Engineer: Our site on the DUF951 domain-containing protein from Bacillota mixes charged and hydrophobic strand residues with loops rich in small and polar ones. An antibody Fv has to fit this uneven surface and compensate for the water it strips from polar groups.

The target sequence is: MTSYQLDDIVQLKKPHACGANAWRIIRMGMDIRIKCQSCGHSVLIPRSRFERLLRKVLVPSGSQDGAGE

The starting Fv is: VH: EVQLVESGGGLVQPGGSLRLSCVASGLTLDDPGVSWVRQAPGKGLEWVSAIWGDDDEIYYSDSVKGRFTISRDSSMNTLYLQMDSLRVEDTAVYFCARMGYDYTGGGYYNRNGYEYWGQGTLVTVSS VL: QSVVTQPPSVSAAPGQKVTISCSGGSFNIGVMIVSWYQQLPGTAPKLLIYDNKKRPSGIPDRFSGSKSGTSATLDITGLQTGDEADYYCGTKDIRTDSWVFGGGTKLTVL

Predicted complex (target, then binder):
């Protein structure tokens, strides 16, 4: 199972209706809120559904702060 | 009729400050995303800053981070750019731009492209 | 340099076709949406293509866009002298969390 955390940018098994496939995790709890990185629309989905849809982490949290040096 | 009108440009010395305004009519600046985009003389378009997404998150290009502040007054339908610690390389025409939308059913959707543009305001930073 | 690159110029005769490329990577064009802009001399940019291939109302179908892999293209057919302008692609880069324009392509109609 791919591990994931707040502020990760992830790819899901199918793209958003707008055609993009990059989502930032902006809230974690019993449900997961994800924000489409192209159109900015966010959706709230149950954690179990998110985990079934998750393909991979594209950009781990922290790498955008220069951590990947 | 849709209009975006920028103002507040002018001549300023390096290290100085300016505040740009963009007043919208015929559309709201709340969604789907609003930006400042600049163009130095004879150069290409450079994105500067945005308020974007359902959560109104604020974004800055690395070239202006820490020096510029974007804000919006929804009651006045106005976008602002406070520019501090100005440098010669900030000299450009500054455009206000807003993403387009499709309205279907009970909502509207971002077109993922800047459809509305003002005519720009010139900022000249010269010593 | 922009993380998304375009040829600096293209040219063709009236009535002909040109293709303008927009080359990026896996953290922008590969996973995101591309839009295209026309900037006529002395004017603000104008949206030509959104959502990779869709046209706003008023844009003729001789302008078309496509995306494949980490690249996008703008095709302009039936060239007219009024098409002489600078053309930019735009997208978002998820690594830098920033909108980005290509460097622009000057179209000359000879």
């Amino acid at each position: 199972m791919t591990s994931y955390q707040l502020d990760d940018i992830v790819q899901l098994k199918k793209p958003h209706a707008c055609g993009a496939n990059a989502w930032r995790i902006i809230r974690m709890g019993m449900d997961i809120r994800i924000k489409c990185q192209s159109c900015g629309h966010s959706v709230l989905i149950p954690r179990s559904r998110f985990e079934r849809l998750l393909r991979k982490v594209l950009v781990p949290s922290g790498s955008q702060d220069g951590a990947g040096e | 009729e849709v209009q975006l009108v920028e103002s507040g440009g002018g001549l300023v010395q390096p290290g100085g400050s300016l505040r740009l305004s963009c007043v919208a009519s015929g559309l709201t600046l709340d969604d789907p995303g609003v930006s400042w985009v600049r163009q130095a003389p004879g150069k290409g378009l450079e994105w500067v800053s945005a308020i974007w997404g359902d959560d109104d998150e604020i974004y800055y290009s690395d070239s202006v981070k820490g020096r510029f502040t974007i804000s919006r007054d929804s009651s006045m339908n106005t976008l602002y750019l406070q520019m501090d610690s100005l440098r010669v390389e900030d000299t450009a025409v500054y455009f206000c731009a807003r993403m387009g939308y499709d309205y279907t059913g009970g909502g509207y959707y971002n077109r993922n492209g800047y459809e509305y543009w003002g005519q720009g305001t010139l900022v000249t930073v010269s010593s | 340099q922009s993380v998304v690159t375009q040829p600096p110029s293209v040219s063709a005769a009236p009535g002909q076709k040109v293709t303008i490329s927009c080359s990026g990577g896996s953290f922008n064009i590969g996973v995101m949406i591309v839009s295209w802009y026309q900037q006529l001399p002395g004017t603000a940019p104008k949206l030509l293509i959104y959502d990779n291939k869709k046209r706003p109302s008023g844009i003729p179908d001789r302008f078309s866009g496509s995306k494949s892999g980490t690249s996008a293209t703008l095709d302009i057919t039936g060239l007219q002298t009024g098409d002489e302008a600078d053309y930019y692609c735009g997208t978002k880069d998820i690594r830098t969390d920033s909108w980005v324009f290509g460097g622009g392509t000057k179209l000359t109609v000879l």

Analyst: Every structure here is computed, and every effect reflects a model's rating of the interface rather than a measurement. Numbering runs sequentially along each chain, without an antibody numbering scheme.

Engineer: What does heavy Asn112Ala, in CDR-H3, do to the starting design?

Analyst: Predicted binding is improved, and this mutant becomes the current lead. The starting Fv has no reliable placement on the target, so there are no old contacts to compare. The alanine just grazes target Ser38, and its smaller side chain may let the loop settle there.

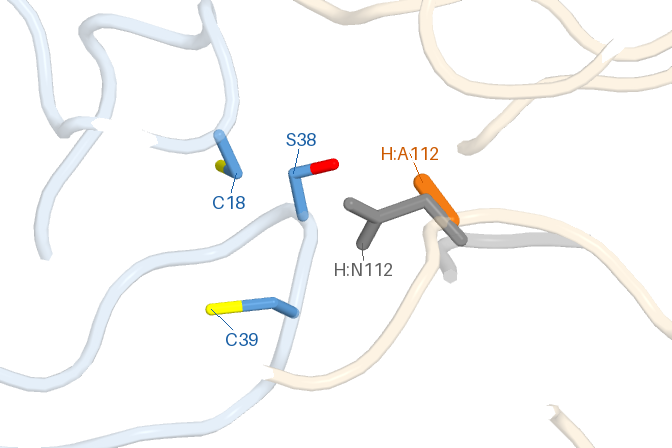
Heavy Asn112Ala is shown with the old side chain gray, the new one orange, and target Cys18, Ser38 and Cys39 blue. Each close-up shows one of several predicted models, with close polar atoms joined by dashes; only those that persist from model to model count as bonds in the text.

Engineer: And heavy Asp31Gly + light Arg95Lys on top of that?

Analyst: The pair improves predicted binding, and both are kept. In CDR-L3, the arginine only skims target Gln64, Asp65 and Gly66, whereas the lysine rests against Asp65, a suitable neighbour for a positive charge. Heavy position 31, in CDR-H1, has no lasting contact either way, and light Ile33 loosens against target Ser38. Neither change can be credited alone.

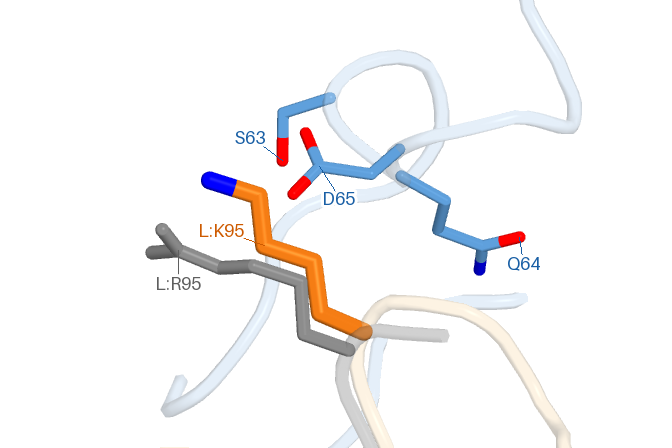
Light Arg95Lys is shown with target Ser63, Gln64 and Asp65.

Engineer: How about heavy Asp56Gly + light Met32Thr + light Ile33Ala?

Analyst: Predicted binding is improved, making this the current lead. In CDR-L1, the threonine gives up methionine's packing against target Gln37 and Ser38, but the alanine lies against target Cys18 and hydrogen-bonds to Ser38 through its own backbone. Heavy position 56, in CDR-H2, has no steady partner before or after.

Elsewhere, heavy Met99 and Ala112 now pack against target Cys39 and Ser38, respectively. Heavy Asp54 trades packing and a hydrogen bond at target Ser42 for a bond to His41, and light Lys92 loses its bond to the target Gln37 backbone. Smaller side chains may allow a closer fit, though their separate effects are unknown.

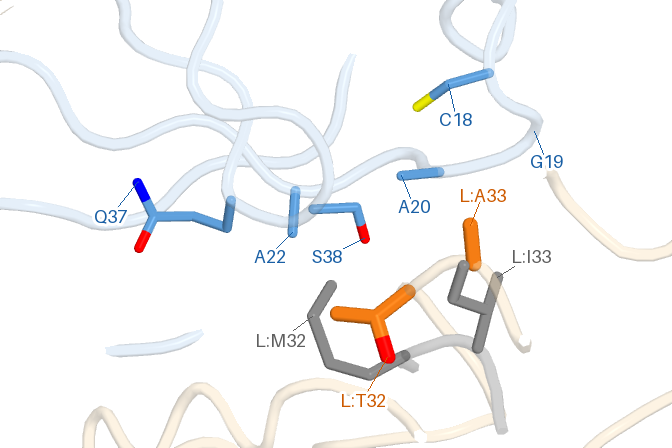
Light Met32Thr + light Ile33Ala is shown with target Cys18, Ala20, Gln37 and Ser38.

Engineer: What happens with light Lys92Ala?

Analyst: Predicted binding is sharply reduced, so the lysine stays. This CDR-L3 residue still hydrogen-bonds to the side chain of target Gln37. Alanine's methyl group cannot, and the mutant has no dependable docking, which suggests that this bond helps anchor the Fv.

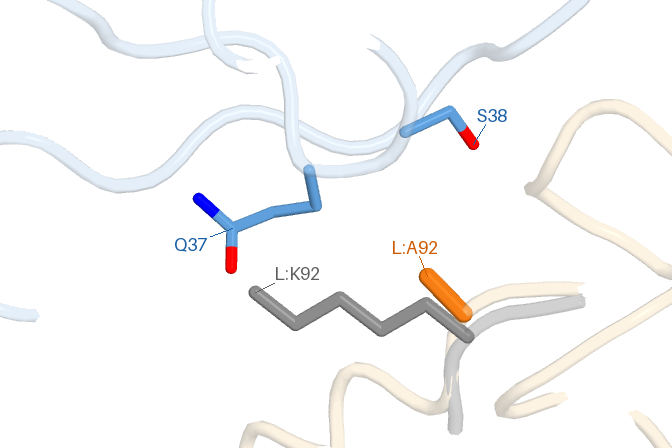
Light Lys92Ala is overlaid on the earlier design's pose, beside target Gln37 and Ser38.

Engineer: And heavy Asp54Glu, in CDR-H2?

Analyst: That leaves predicted binding essentially unchanged, and the current lead stands. Both acids share a backbone-to-backbone hydrogen bond with target Gly40 and also bond to His41. Glutamate loses the packing against His41 and bonds to the side chain of target Ser42 instead of its backbone, apparently an even trade.

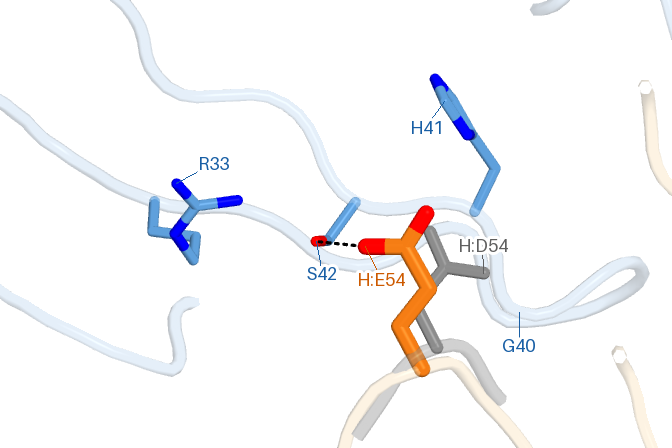
Heavy Asp54Glu is shown with target Arg33, Gly40, His41 and Ser42.

Engineer: What about light Lys92Arg?

Analyst: It improves predicted binding and is carried forward. Arginine keeps the hydrogen bond to the side chain of target Gln37 and adds one to its backbone. The broad guanidinium group can donate in several directions, which plausibly explains why arginine outdoes lysine while alanine falls far behind.

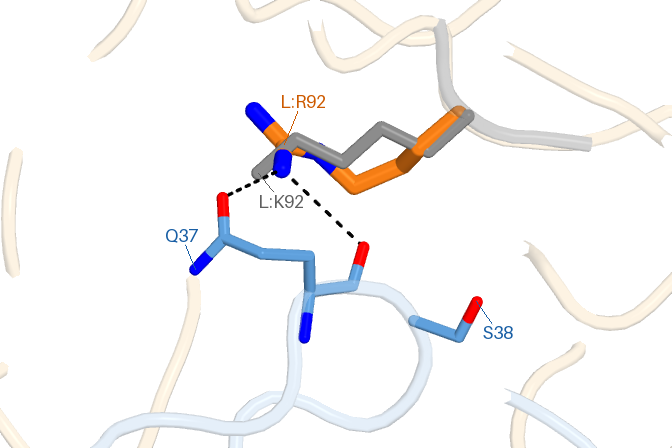
Light Lys92Arg is shown with target Gln37 and Ser38.

Engineer: How does heavy Gly53Ser + heavy Asp54Ala + heavy Tyr59Val fare?

Analyst: Predicted binding is greatly reduced, and none is kept. In the current lead's CDR-H2, Gly53 brushes target Lys35 and Gly40, Asp54 bonds along target Gly40 to Ser42, and Tyr59 bonds to target Lys35. The mutant cannot be placed with confidence. Lost polar groups or crowding by the serine could be responsible.

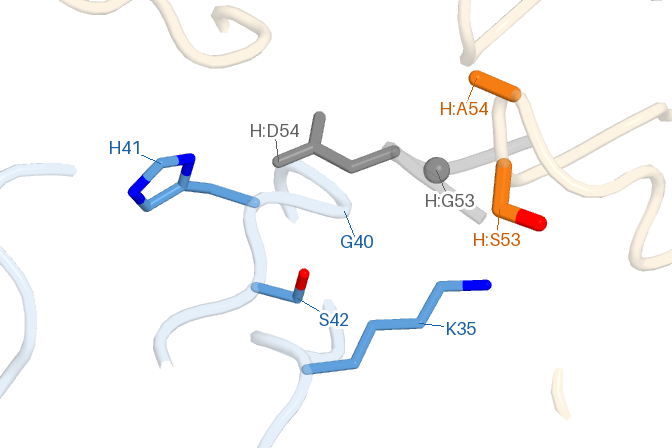
Heavy Gly53Ser + heavy Asp54Ala is overlaid on the earlier design's pose, with target Lys35, Gly40, His41 and Ser42.

Engineer: And light Lys53Asn?

Analyst: Predicted binding is about the same, so the lysine remains. Neither residue at this CDR-L2 position holds a contact with the target, consistent with the charge mattering little.

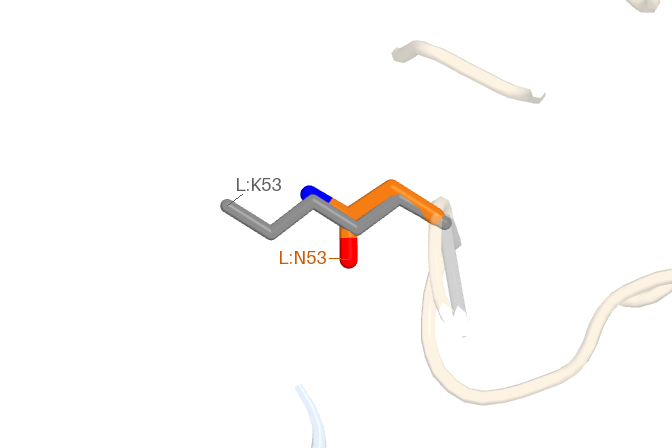
Light Lys53Asn is shown with no target residue close enough to draw.

Engineer: What comes of heavy Gly33Ala + heavy Tyr114Phe?

Analyst: A large reduction in predicted binding, and the pair is dropped. Neither Gly33 in CDR-H1 nor Tyr114 in CDR-H3 steadily touches the target, yet the mutant has no reliable placement. The contacts don't explain this, though an altered loop shape might.

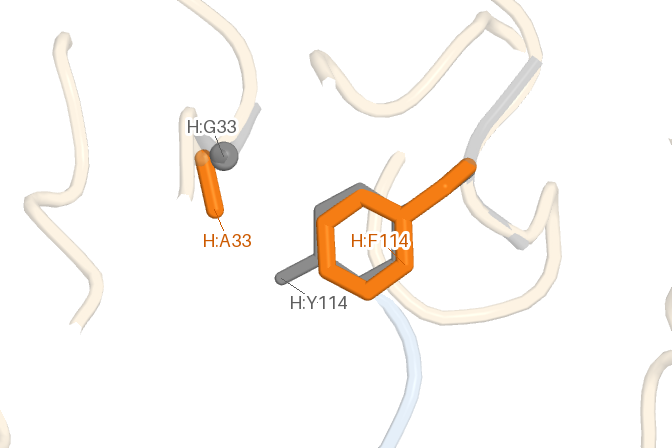
Heavy Gly33Ala + heavy Tyr114Phe is overlaid on the earlier design's pose, with no target residue in drawing range.

Engineer: And heavy Tyr101Arg + heavy Asp102Ser?

Analyst: Predicted binding is effectively unchanged, and the current lead stays. These CDR-H3 positions make no persistent target contact before or after, despite the shift toward positive charge.

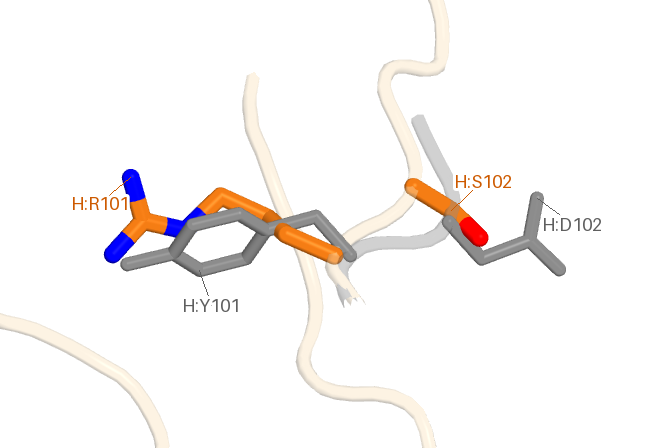
Heavy Tyr101Arg + heavy Asp102Ser is shown with no target residue near enough to draw.

Engineer: What does heavy Tyr101Arg do alone?

Analyst: It strongly reduces predicted binding and is set aside. The docking becomes uncertain, although the tyrosine has no steady target contact to lose. Heavy Asp102Ser thus appears to make the arginine tolerable, perhaps because an arginine beside the aspartate would otherwise rearrange the loop.

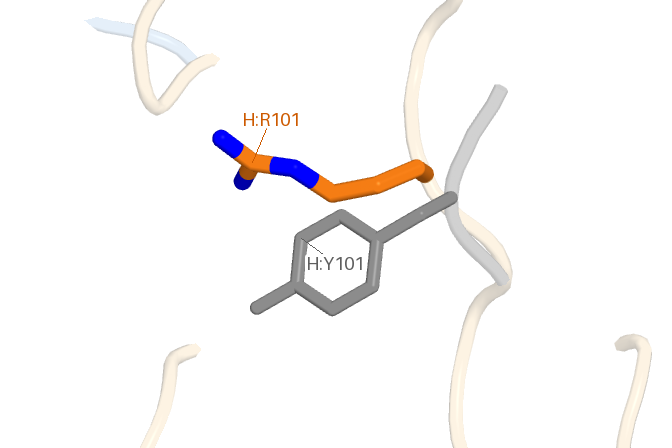
Heavy Tyr101Arg is overlaid on the earlier design's pose, with no target residue close enough to include.

Engineer: How about heavy Asp55Glu + heavy Tyr59Phe + light Asn52Phe + light Lys54Arg?

Analyst: Predicted binding falls steeply, so the current lead is retained. There, heavy Asp55 packs against target Lys35 and forms a salt bridge with it, while heavy Tyr59 supplies a hydrogen bond. In CDR-L2, light Asn52 grazes target Cys18 and Gly19, and light Lys54 grazes target Ala17. The mutant has no trustworthy pose. Lengthening the acid and removing the hydroxyl may disrupt the hold on Lys35, but added CDR-L2 bulk could also contribute.

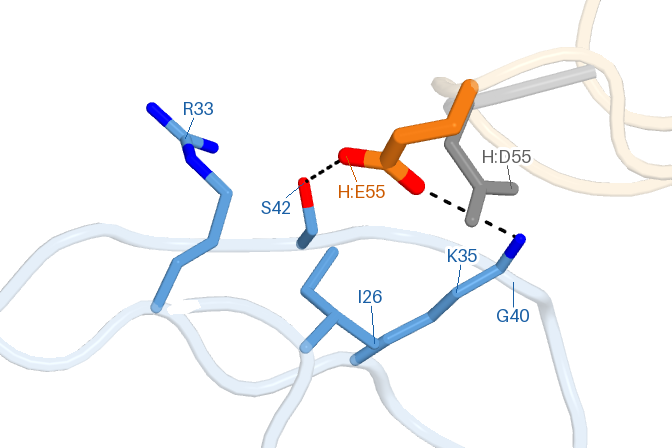
Heavy Asp55Glu is shown with target Ile26, Arg33, Lys35, Gly40 and Ser42.

Engineer: And heavy Asp54Ser + light Asp51Gly + light Ile94Leu + light Thr96Tyr?

Analyst: Predicted binding is much reduced, and this mutant is discarded. Light Ile94, in CDR-L3, covers target Ile9, Ala22, Gln37, Leu58 and Val59, while the differently branched leucine keeps only Ile9 and Gln37. Heavy Ser54 lacks the aspartate's hydrogen bonds, light Gly51 eases off target Cys18, and light position 96 stays marginal near target Gly66.

Elsewhere, heavy Trp52 loses its bond to target Lys35, and heavy Asp55 and Met99 lose their packing. Light Asn52 gains a bond to the target Gly19 backbone, but light Arg92 comes near the like-charged target Arg24. The losses are too widespread to blame on one change.

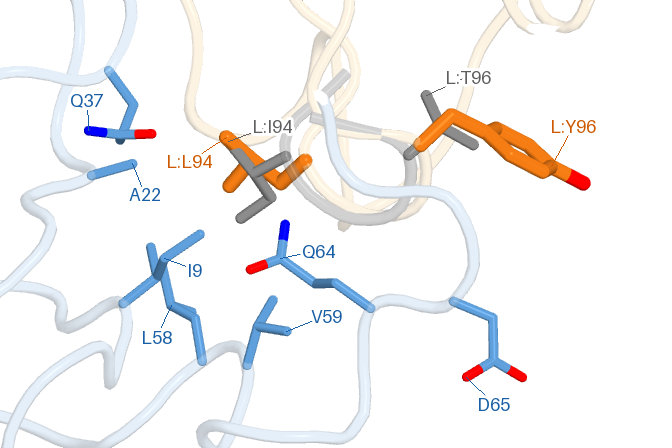
Light Ile94Leu + light Thr96Tyr is shown with target Ile9, Ala22, Gln37, Leu58, Val59 and Asp65.

Engineer: What about heavy Thr28Ser + heavy Asp102Ser + heavy Tyr114Phe + light Asp51Gly?

Analyst: Together they improve predicted binding, and all enter the current lead. The heavy positions, in CDR-H1 and CDR-H3, have no steady target contact either way. In CDR-L2, aspartate's packing against target Cys18 gives way to glycine's faint contact with Cys18 and Gly19. Light Ala33 shifts from target Cys18 to Gly19, and light Asn52 bonds to that glycine's backbone. Extra room may help these loops meet, though no change is isolated. Since heavy Tyr114Phe is tolerated here, heavy Gly33Ala looks the likelier cause of their earlier joint loss.

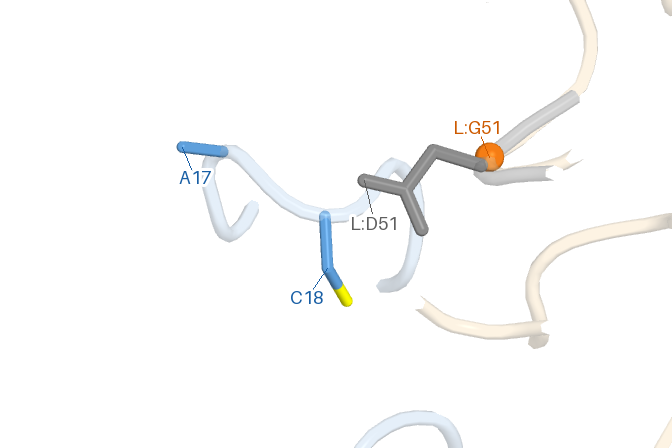
Light Asp51Gly is shown with target Ala17 and Cys18.

Engineer: And light Gly51Lys?

Analyst: Predicted binding is severely reduced, so glycine stays. The lysine presses against target Cys18, but packing is lost between heavy Met99 and target Cys39, light Val31 and target Leu58, and light Ala33 and target Gly19. The long side chain probably props the surfaces apart.

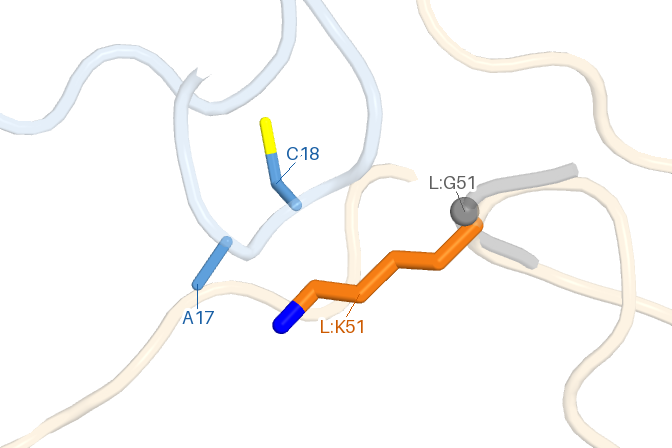
Light Gly51Lys is shown with target Ala17 and Cys18.

Engineer: Which design comes out best overall?

Analyst: The one carrying heavy Thr28Ser + Asp31Gly + Asp56Gly + Asp102Ser + Asn112Ala + Tyr114Phe and light Met32Thr + Ile33Ala + Asp51Gly + Lys92Arg + Arg95Lys. Its predicted binding is greatly improved over the start, and its interface is modelled with confidence.

Its sequence is: VH: EVQLVESGGGLVQPGGSLRLSCVASGLSLDGPGVSWVRQAPGKGLEWVSAIWGDDGEIYYSDSVKGRFTISRDSSMNTLYLQMDSLRVEDTAVYFCARMGYSYTGGGYYNRAGFEYWGQGTLVTVSS VL: QSVVTQPPSVSAAPGQKVTISCSGGSFNIGVTAVSWYQQLPGTAPKLLIYGNKKRPSGIPDRFSGSKSGTSATLDITGLQTGDEADYYCGTRDIKTDSWVFGGGTKLTVL

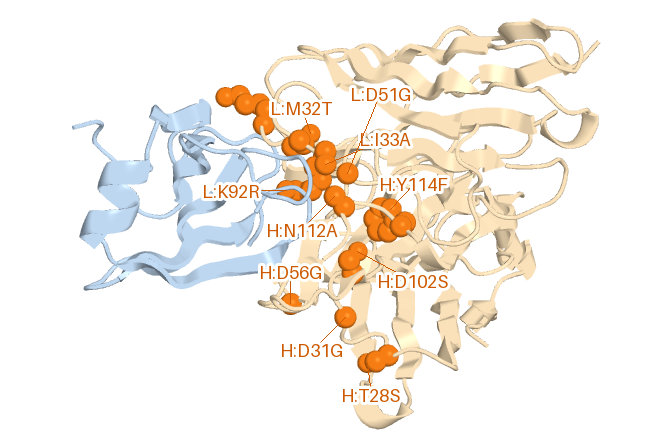
The whole final complex is shown with the target pale blue, the binder pale orange, and side chains that differ from the start as orange spheres.

Engineer: So what does this target want from a binder?

Analyst: The predictions favor polar partners along target Lys35 to Ser42. Gln37 is best served by a long hydrogen-bond donor, light Arg92. Target Lys35 takes the acid of heavy Asp55 and the hydroxyl of heavy Tyr59, while target Gly40 to Ser42 accepts either acid at heavy position 54. Heavy Trp52 lies along this stretch, with heavy Met99, Asn110 and Ala112 around target Cys39.

They also favor hydrophobic cover from light Ile94, Val31 and Phe27 over the patch formed by target Ile9, Ala22, Leu58 and Val59. Around it, light Asp97 forms a salt bridge with target Arg24, while light Asn52, Lys54 and Lys95 and heavy Lys65 bond to the backbone of target loops.

Small residues are favored at light positions 33 and 51 and heavy position 112, close to the target's cysteine-bearing loops. The predictions argue against lysine at light 51, losing the donor at light 92, and heavy Tyr101Arg alone. Less certainly, since the changes come in groups, they discourage replacing heavy Gly33 or light Ile94, or removing the polar groups of heavy Asp54 and Tyr59.